Designing a minibinder against a bacterial DUF192 protein

Our target is a bacterial DUF192 domain-containing protein: MNYRQSHYWVALSLGLAALAFGPVSAADRAQISVGPATFQVEMAQTDDERGRGLMFRREMPADQGMLFVQPVGPAMFWMKNTYIPLDLLYFDADGRLLQIQASAPPCATPHCPIYASAADNVRYILEINGGEAARRGIQPGDRLQLP

We start from this minibinder: MDEYRSRGYRLTVTELPDRLAYAIVERLPGAPPTVAAALDAVREVAPRIEAELEARGVELSAYLYRPKPE

Predicted complex (target, then binder):
């Protein structure tokens, strides 16, 4: 955006303007698709990254999310310290959407429910704003495509 | 790092910066490999894990499944 010289957002732009400072910059997001929909996602591929998740976020743009990559197996996710509702989308290793937990509510209490997958073969989990899967027509069987 | 066992599963706690922690959930040989079994194990020990971390000002952020020990 401000190519020539704007010290205010030395990294502004990286997208738009980057004096921008976020806990995760735009350079750390990847574009993915799920069926007809696209999202800009942070990747959570290590235990530490998956352990942090989207905790403490009070808002997230409708086209953003977090894609968790785990060893193939059951998925167990919760909304502890997550302040916005999320859709939880579970995919197998081929990127096929197996299950949607729609609009999981925020949880800031000591004891939060665990949203487990029905299947034992989950490889990817996408967290997006609650209601976005429905709004975008995402359905089980849709394919996750990675860059 | 604290270790807990339940129903043939081992849960190992790792602390993160910022007063957070997560637990790796590992199936030990002989335990059922099902979601239900893993979830039962987590639910059985979770109160102890959460209480012990809370006493140190640390919050549990996630249970992360690991499909097999090697």
């Amino acid at each position: 955006m401000n190519y020539r010289q704007s010290h205010y957002w030395v990294a502004l732009s990286l997208g738009l303007a980057a004096l921008a400072f976020g806990p995760v910059s735009a350079a750390d997001r990847a574009q993915i698709s799920v069926g007809p929909a696209t999202f800009q996602v942070e990747m959570a591929q290590t235990d530490d990254e998956r352990g942090r998740g989207l905790m403490f976020r009070r808002e997230m743009p409708a086209d953003q999310g977090m894609l968790f990559v785990q060893p193939v197996g059951p998925a167990m996710f919760w909304m502890k310290n997550t302040y916005i509702p999320l859709d939880l989308l579970y995919f197998d290793a081929d990127g096929r959407l197996l299950q949607i937990q729609a609009s999981a509510p925020p949880c800031a209490t000591p004891h939060c429910p665990i949203y487990a997958s029905a299947a034992d073969n989950v490889r990817y989990i996408l967290e997006i704003n609650g209601g976005e899967a429905a709004r975008r027509g995402i359905q089980p069987g849709d394919r996750l495509q990675l860059p | 790092m604290d270790e807990y066992r339940s129903r043939g599963y081992r849960l190992t706690v790792t602390e993160l910066p910022d007063r957070l922690a997560y637990a790796i959930v590992e199936r030990l040989p002989g335990a059922p490999p099902t979601v239900a079994a893993a979830l039962d194990a987590v639910r059985e020990v979770a109160p102890r894990i959460e209480a012990e971390l809370e006493a140190r000002g640390v919050e549990l952020s996630a249970y992360l499944y690991r499909p097999k020990p090697e």

No experiment stands behind what follows; the structures and the binding outcomes are all computed predictions.

The first candidate makes three substitutions in the binder's helix, Val35Thr/Ala38Thr/Ala46Leu, and its interaction with the target is predicted to be strengthened. Like valine, Thr35 lies against target Pro74, but its hydroxyl adds hydrogen bonds to the backbone of target Ser117 and Ala119. Thr38 keeps the contact with target Met76, and Leu46 reaches target Trp78, which alanine did not. Either gain could help, though we cannot divide the credit. We carry all three forward, and this design becomes our reference, the one to beat.

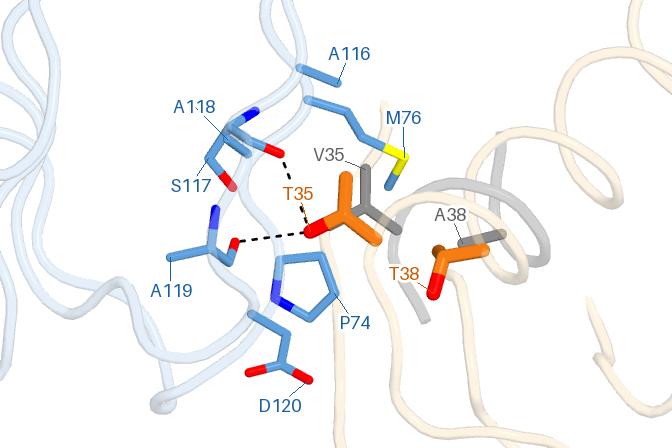
Val35Thr and Ala38Thr near target Pro74, Met76, Ser117 and Ala119, with old side chains in gray, new ones in orange and target residues in blue. These views use one predicted model apiece and draw its polar contacts as dashes; only those that persist from model to model count as bonds in the text.

The next candidate, Tyr22Glu/Leu60Glu/Tyr65Phe, is expected to bind far more weakly than the reference. It yields no reliable model of the complex, so we can only ask what is disturbed. Binder Tyr22 normally rests on target Asp47, Asp48 and Gly51, hydrogen bonding to Asp48, and glutamate would bring negative charge to that acidic patch. The other glutamate replaces a hydrophobic contact with target Trp78, while position 65 loses just a hydroxyl.

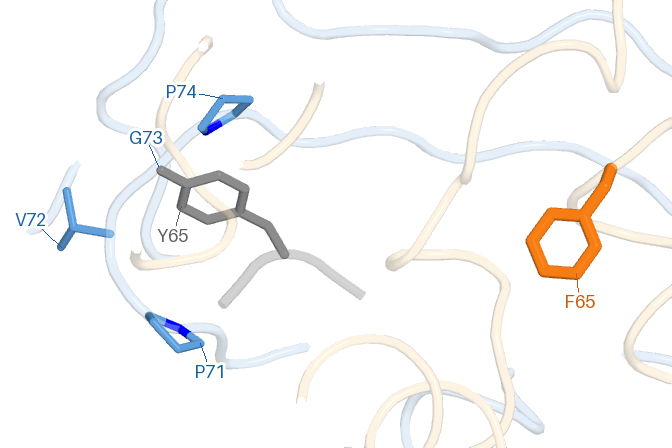
Tyr65Phe near target Gly73 and Pro74, with the variant laid onto the reference pose.

Introduced into the reference, Arg43Gln/Lys68Ser is a predicted improvement for binding. Position 43, in the helix, only grazes target Ile114 before and after, and loop position 68 has no lasting contact either way. A salt bridge from binder Asp18 to target Arg52, lost in the first candidate, returns, but the substituted residues' own contacts do not explain the gain. We keep both.

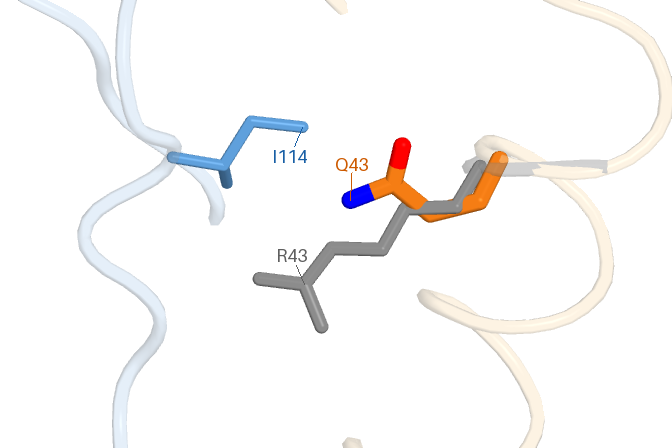
Arg43Gln beside target Ile114.

Next we have Glu59Thr/Tyr65Ile, and predicted affinity worsens sharply. Glu59, in a binder loop, forms a salt bridge with target Lys80 and a hydrogen bond with target Asn81. Short, neutral threonine still touches the lysine but makes neither bond. On the binder's last strand, isoleucine retains target Pro74 but loses Gly73, perhaps because a flat ring covers that stretch better.

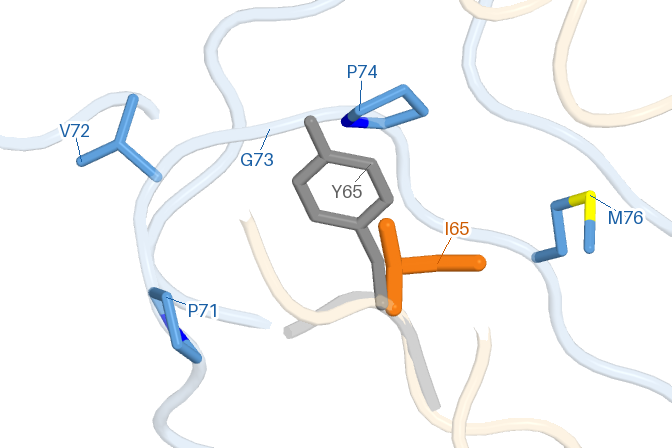
Tyr65Ile beside the target loop from Pro71 to Met76.

For Glu50Asp/Ser61Asp/Tyr65Leu, the prediction is a major impairment of binding. No dependable pose emerges. Binder Glu50 is only marginally involved in the reference, but Ser61 sits against target Met55 and hydrogen bonds both to the backbone of target Gly51 and, through its own backbone, to target Trp78. A charged aspartate may fit poorly there, although the ring at position 65 is gone too.

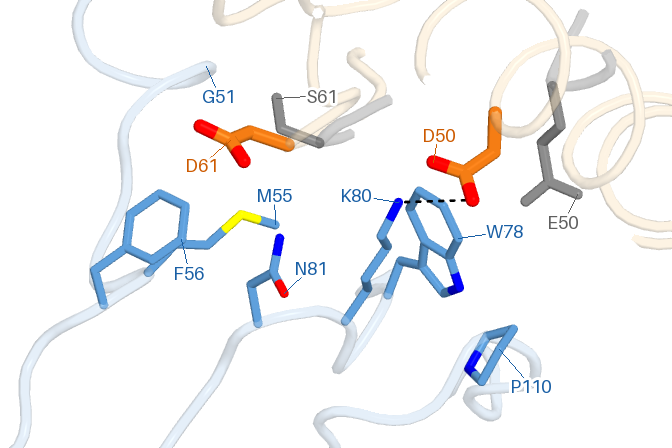
Ser61Asp and Glu50Asp, with target residues including Gly51, Met55, Trp78 and Lys80.

In the Leu20Thr/Leu60Ala candidate, the modelled interaction is greatly weakened. Binder Leu20, on a strand, covers target Met55 and Phe56, whereas threonine reaches only Phe56. Ala60 no longer contacts target Trp78, and its neighbors suffer as well: Glu59 lets go of target Lys80, and Ser61 loses its backbone bond to Trp78. A bulky residue at 60 may help seat this whole binder loop.

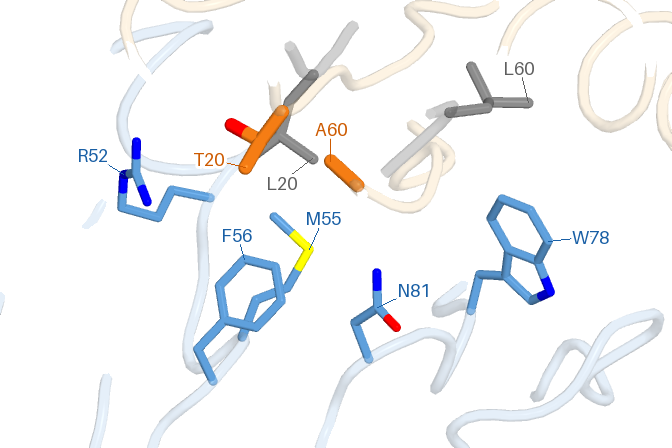
Leu20Thr and Leu60Ala with target Met55, Phe56, Trp78 and Asn81.

The Leu11Phe/Val58Arg candidate is predicted to bind more strongly than the reference. Neither position, one on a strand and one in a loop, touches the target consistently before or after. Elsewhere, binder Leu46 settles against target Trp78 again, and Leu60 gains a backbone hydrogen bond to target Lys80. The effect may be indirect, through the binder's own shape. Both substitutions join the reference.

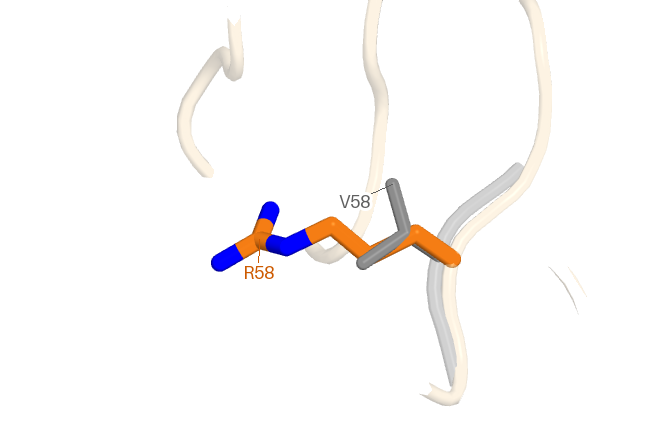
Val58Arg, with no target residue near enough to be drawn.

Introducing Ile24Thr/Thr35Ile is a large setback for predicted binding. On its binder strand, Thr24 hardly reaches target Asp47, where isoleucine made contact. Ile35 fits against target Pro74, Ala118 and Ala119, but has no hydroxyl for the backbone of target Ser117 and Ala119. Together with the first candidate, this suggests that those hydrogen bonds are worth more than extra hydrophobic surface.

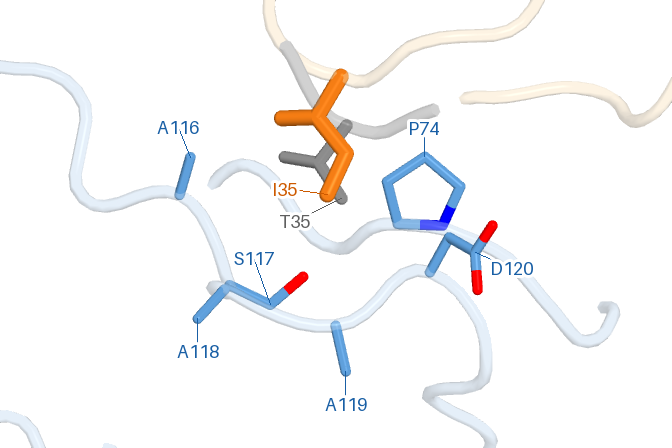
Thr35Ile near target Pro74 and the stretch from Ala116 to Asp120.

We move to the last strand with Ala62Ile/Leu64Lys, and computed affinity falls steeply. In the reference, binder Ala62 lies on target Gly51, and Leu64 on target Asp47, Arg50 and Gly51. Now Ile62 meets target Trp78 instead, while Lys64 bonds to the backbone of Arg50 and reaches target Phe68 and Phe77. The strand seems to be displaced, and the neighboring binder loop loses its hold on target Lys80.

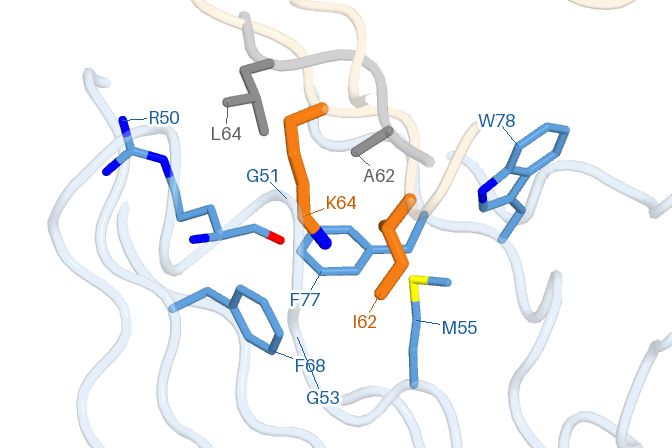
Leu64Lys and Ala62Ile among target Arg50, Gly51, Phe68, Phe77 and Trp78.

With Tyr63Glu/Leu64Phe, a severe impairment of binding is expected. The two positions effectively trade sides. Binder Tyr63 lay on target Trp78, but Glu63 forms a salt bridge with target Arg50, while Phe64 leaves Arg50 for target Met76, Trp78 and Ile114. Neighboring side chains on a strand point opposite ways, so this suggests a slipped or turned strand, for which a new salt bridge is apparently poor compensation.

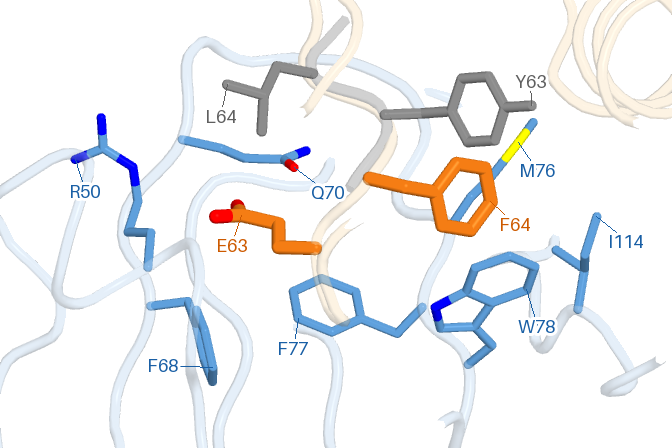
Leu64Phe and Tyr63Glu near target Arg50, Met76, Trp78 and Ile114, with the old binder laid onto the new pose.

In the Thr34Asp/Tyr65Leu candidate, the interaction is predicted to be much weaker. Binder Thr34, just before the helix, only brushes target Pro74 and Asp120; aspartate makes no lasting contact and might be repelled by Asp120. Leu65 holds target Pro74 but gives up Gly73, just as isoleucine did. That repetition points toward a need for the ring, although position 65 never changes alone.

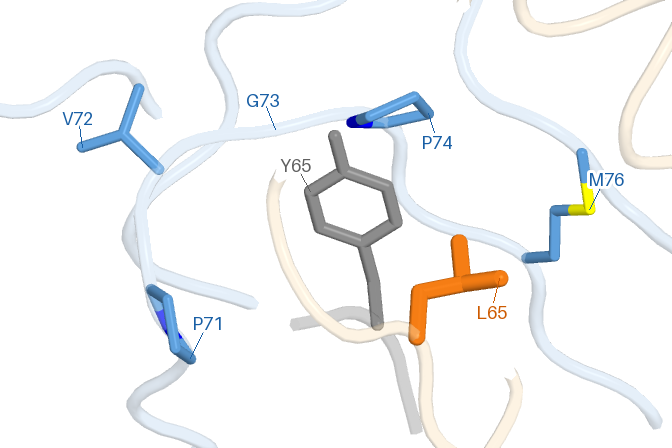
Tyr65Leu near target Gly73, Pro74 and Met76.

Asp18Gly/Thr35Asp is expected to give far weaker binding than the reference. The complex cannot be modelled with confidence. Glycine removes the binder loop's salt bridge to target Arg52. Aspartate at 35 normally cannot donate a hydrogen bond as threonine does, and it would put negative charge near target Asp120. Either could be responsible.

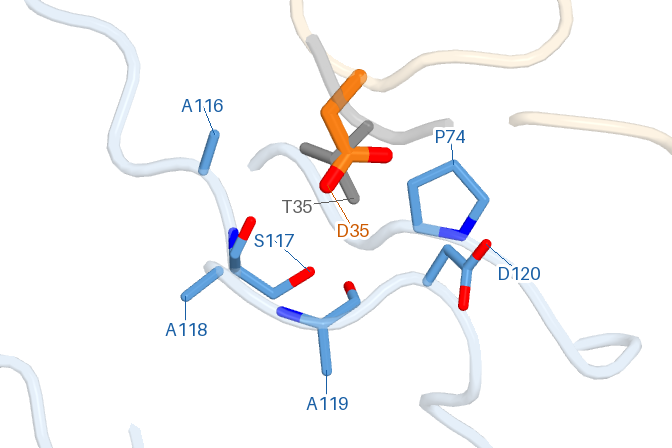
Thr35Asp near target Pro74, Ser117, Ala119 and Asp120.

Placed in the reference, Ser61Ile/Leu64Tyr is a major predicted setback for binding. Again there is no trustworthy pose. Both substitutions add bulk where the binder lies close to target Gly51, and isoleucine cannot make the serine side chain's hydrogen bond. With aspartate also faring badly at 61, a small, neutral hydroxyl group looks well suited there.

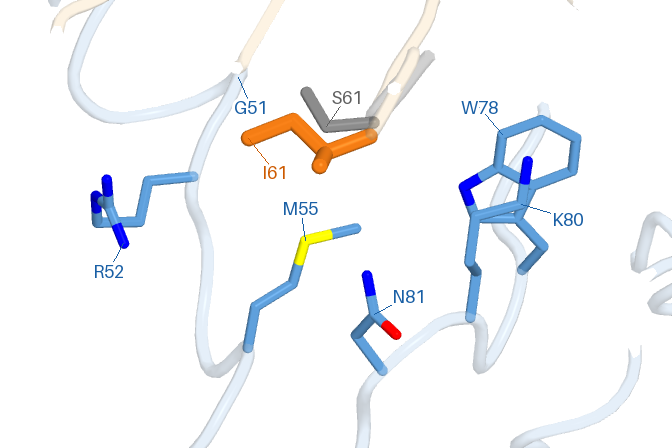
Ser61Ile near target Gly51, Met55 and Trp78, with the variant laid onto the reference pose.

Now take Ile24Ala/Glu59Asp/Leu64Gln, whose predicted affinity is far lower. Asp59 pairs with target Lys80 and still bonds to Asn81, so the trouble probably lies elsewhere. Ala24 loses target Asp47, and Gln64 hydrogen bonds to target Arg50 but abandons Asp47 and Gly51. Binder Tyr22, though unchanged, comes away from target Asp48 and Gly51, as if the sheet were loosening from the target helix.

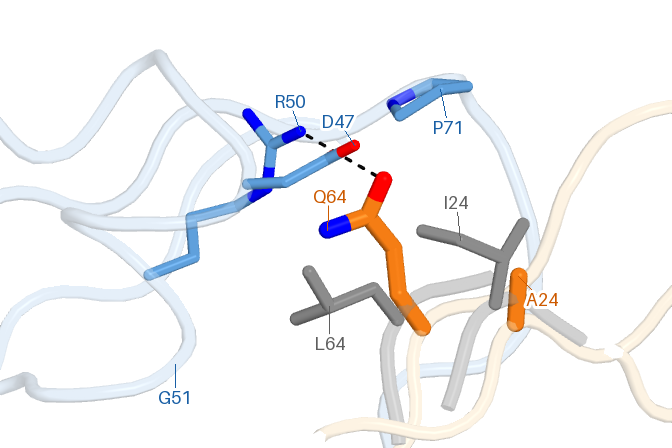
Leu64Gln and Ile24Ala near target Asp47, Arg50 and Gly51.

For Glu59Arg/Ala62Arg, we get a large predicted impairment of binding. Arg59 keeps the hydrogen bond to target Asn81 but leaves the like-charged Lys80 for target Phe56. Arg62 leaves target Gly51, reaches target Phe68 and Phe77, and forms a salt bridge with target Glu127. As with isoleucine at 62, the larger side chain finds new partners, plausibly at the cost of the close approach that alanine allows.

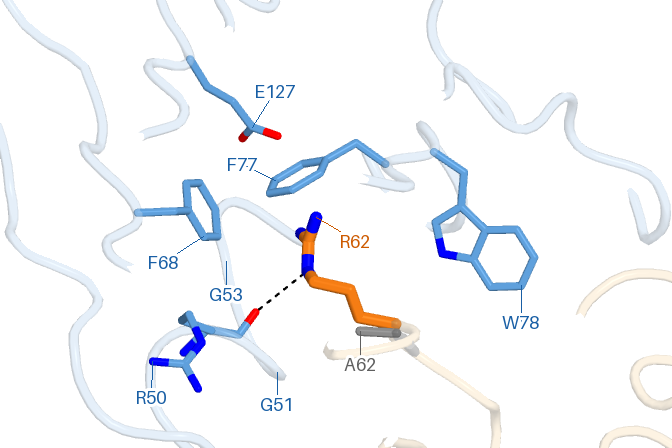
Ala62Arg among target Arg50, Gly51, Phe68, Phe77 and Glu127.

In the Leu16Glu/Glu59Gln/Leu64Phe candidate, the computed interaction is heavily weakened. Binder Leu16, on a strand, rested on target Asp48 and Gly51, and glutamate now sets one negative charge beside another. Gln59 keeps target Asn81 but loses Lys80. This time Phe64 retains leucine's partners, so the charge changes are the likelier suspects. Binder Tyr22 again loses its hydrogen bond to Asp48.

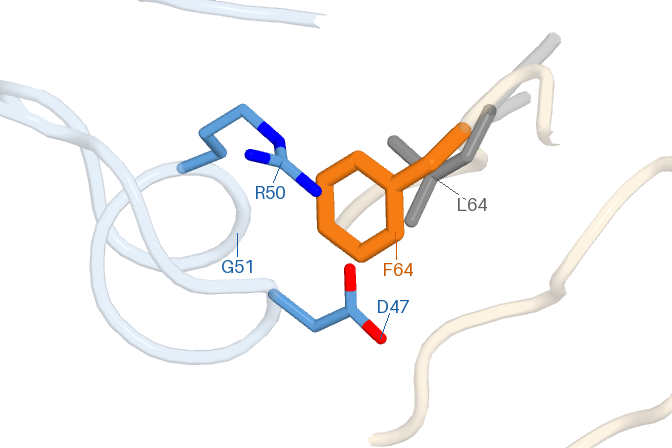
Leu64Phe beside target Asp47, Arg50 and Gly51.

The Pro17Trp/Thr38Met candidate is expected to bind much more weakly than the reference. We get no convincing pose. Binder Pro17 only skims target Arg52, but may shape the turn that presents Asp18, while methionine could crowd the place where Thr38 meets target Met76. The contacts cannot settle the matter.

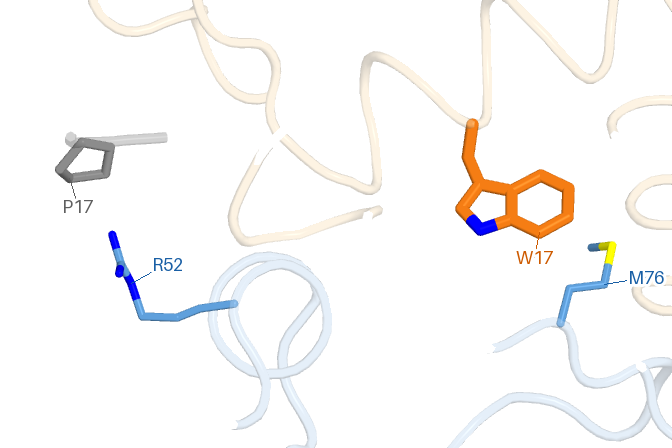
Pro17Trp, with target Arg52 and Met76 drawn and the variant laid onto the reference pose.

Introduced together, Leu60Ile/Tyr63Leu are a predicted improvement for binding. Both positions still rest on target Trp78, although 60 loses its backbone bond to target Lys80. Elsewhere, binder Val25 and Leu39 gain target Met76 and Leu20 gains target Met55, while Val42 leaves Met76 and Glu50 loses a salt bridge to Lys80. Perhaps these aliphatic side chains let the hydrophobic surfaces settle together better. We adopt both.

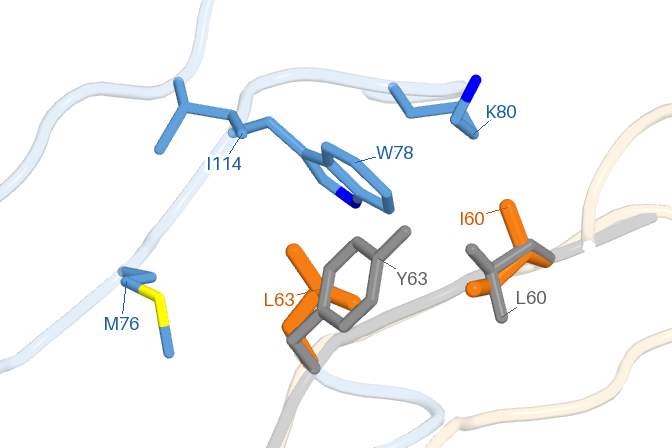
Leu60Ile and Tyr63Leu near target Met76, Trp78, Lys80 and Ile114.

Then comes Tyr22Phe/Leu46Phe, and predicted affinity drops a long way. Without the hydroxyl, binder Phe22 keeps target Asp47 and Gly51 but loses Asp48 and its hydrogen bond. Phe46 still touches target Trp78, but binder Leu63 no longer does, and the recently gained Leu20 and Val25 contacts vanish. Both the missing bond and crowding around the tryptophan may contribute.

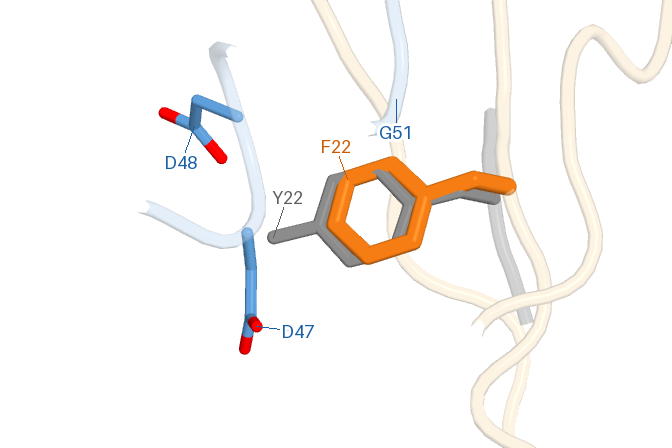
Tyr22Phe beside target Asp47, Asp48 and Gly51.

The best design is therefore the reference that took in Leu60Ile/Tyr63Leu, along with the earlier Val35Thr/Ala38Thr/Ala46Leu, Arg43Gln/Lys68Ser and Leu11Phe/Val58Arg. Its interface is confidently modelled, and it is predicted to bind far better than the start.

Here is its sequence: MDEYRSRGYRFTVTELPDRLAYAIVERLPGAPPTTAATLDAVQEVLPRIEAELEARGREISALLYRPSPE

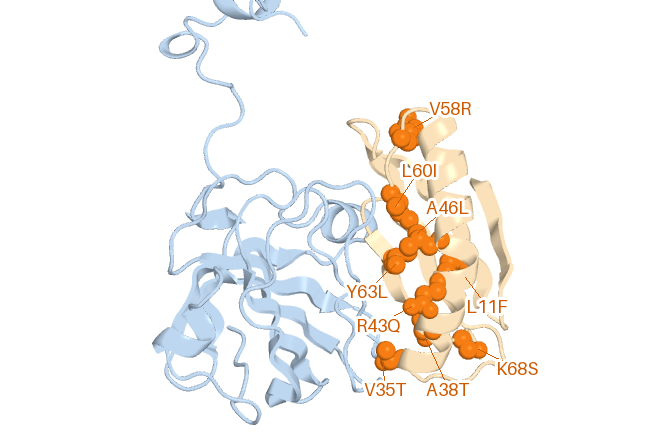
The final complex, with the target in pale blue, the binder in pale orange and side chains that differ from the start as orange spheres.

So what does this target want? Since substitutions always come in groups, each preference is an inference. The predictions favor medium-sized aliphatic residues at binder positions 46, 60 and 63 around target Trp78, with Val25, Thr38 and Leu39 against target Met76. Along the target helix and the loop after it, they favor leucines at binder positions 16, 20 and 64, isoleucine at 24, and the small Ser61 and Ala62 close to target Gly51. Binder Tyr65 suits target Gly73 and Pro74.

They also favor well-placed polar groups: the hydroxyl of binder Tyr22 for target Asp48, that of Thr35 for the backbone of target Ser117 and Ala119, and an acid at 59 for target Lys80 and Asn81. Binder Asp18 and Arg66 add salt bridges to target Arg52 and Asp47. The predictions disfavor acids near target Asp47, Asp48 or Asp120, bulk at binder positions 61 and 62, a small or charged residue at 60, and trading the last strand's close fit for new salt bridges.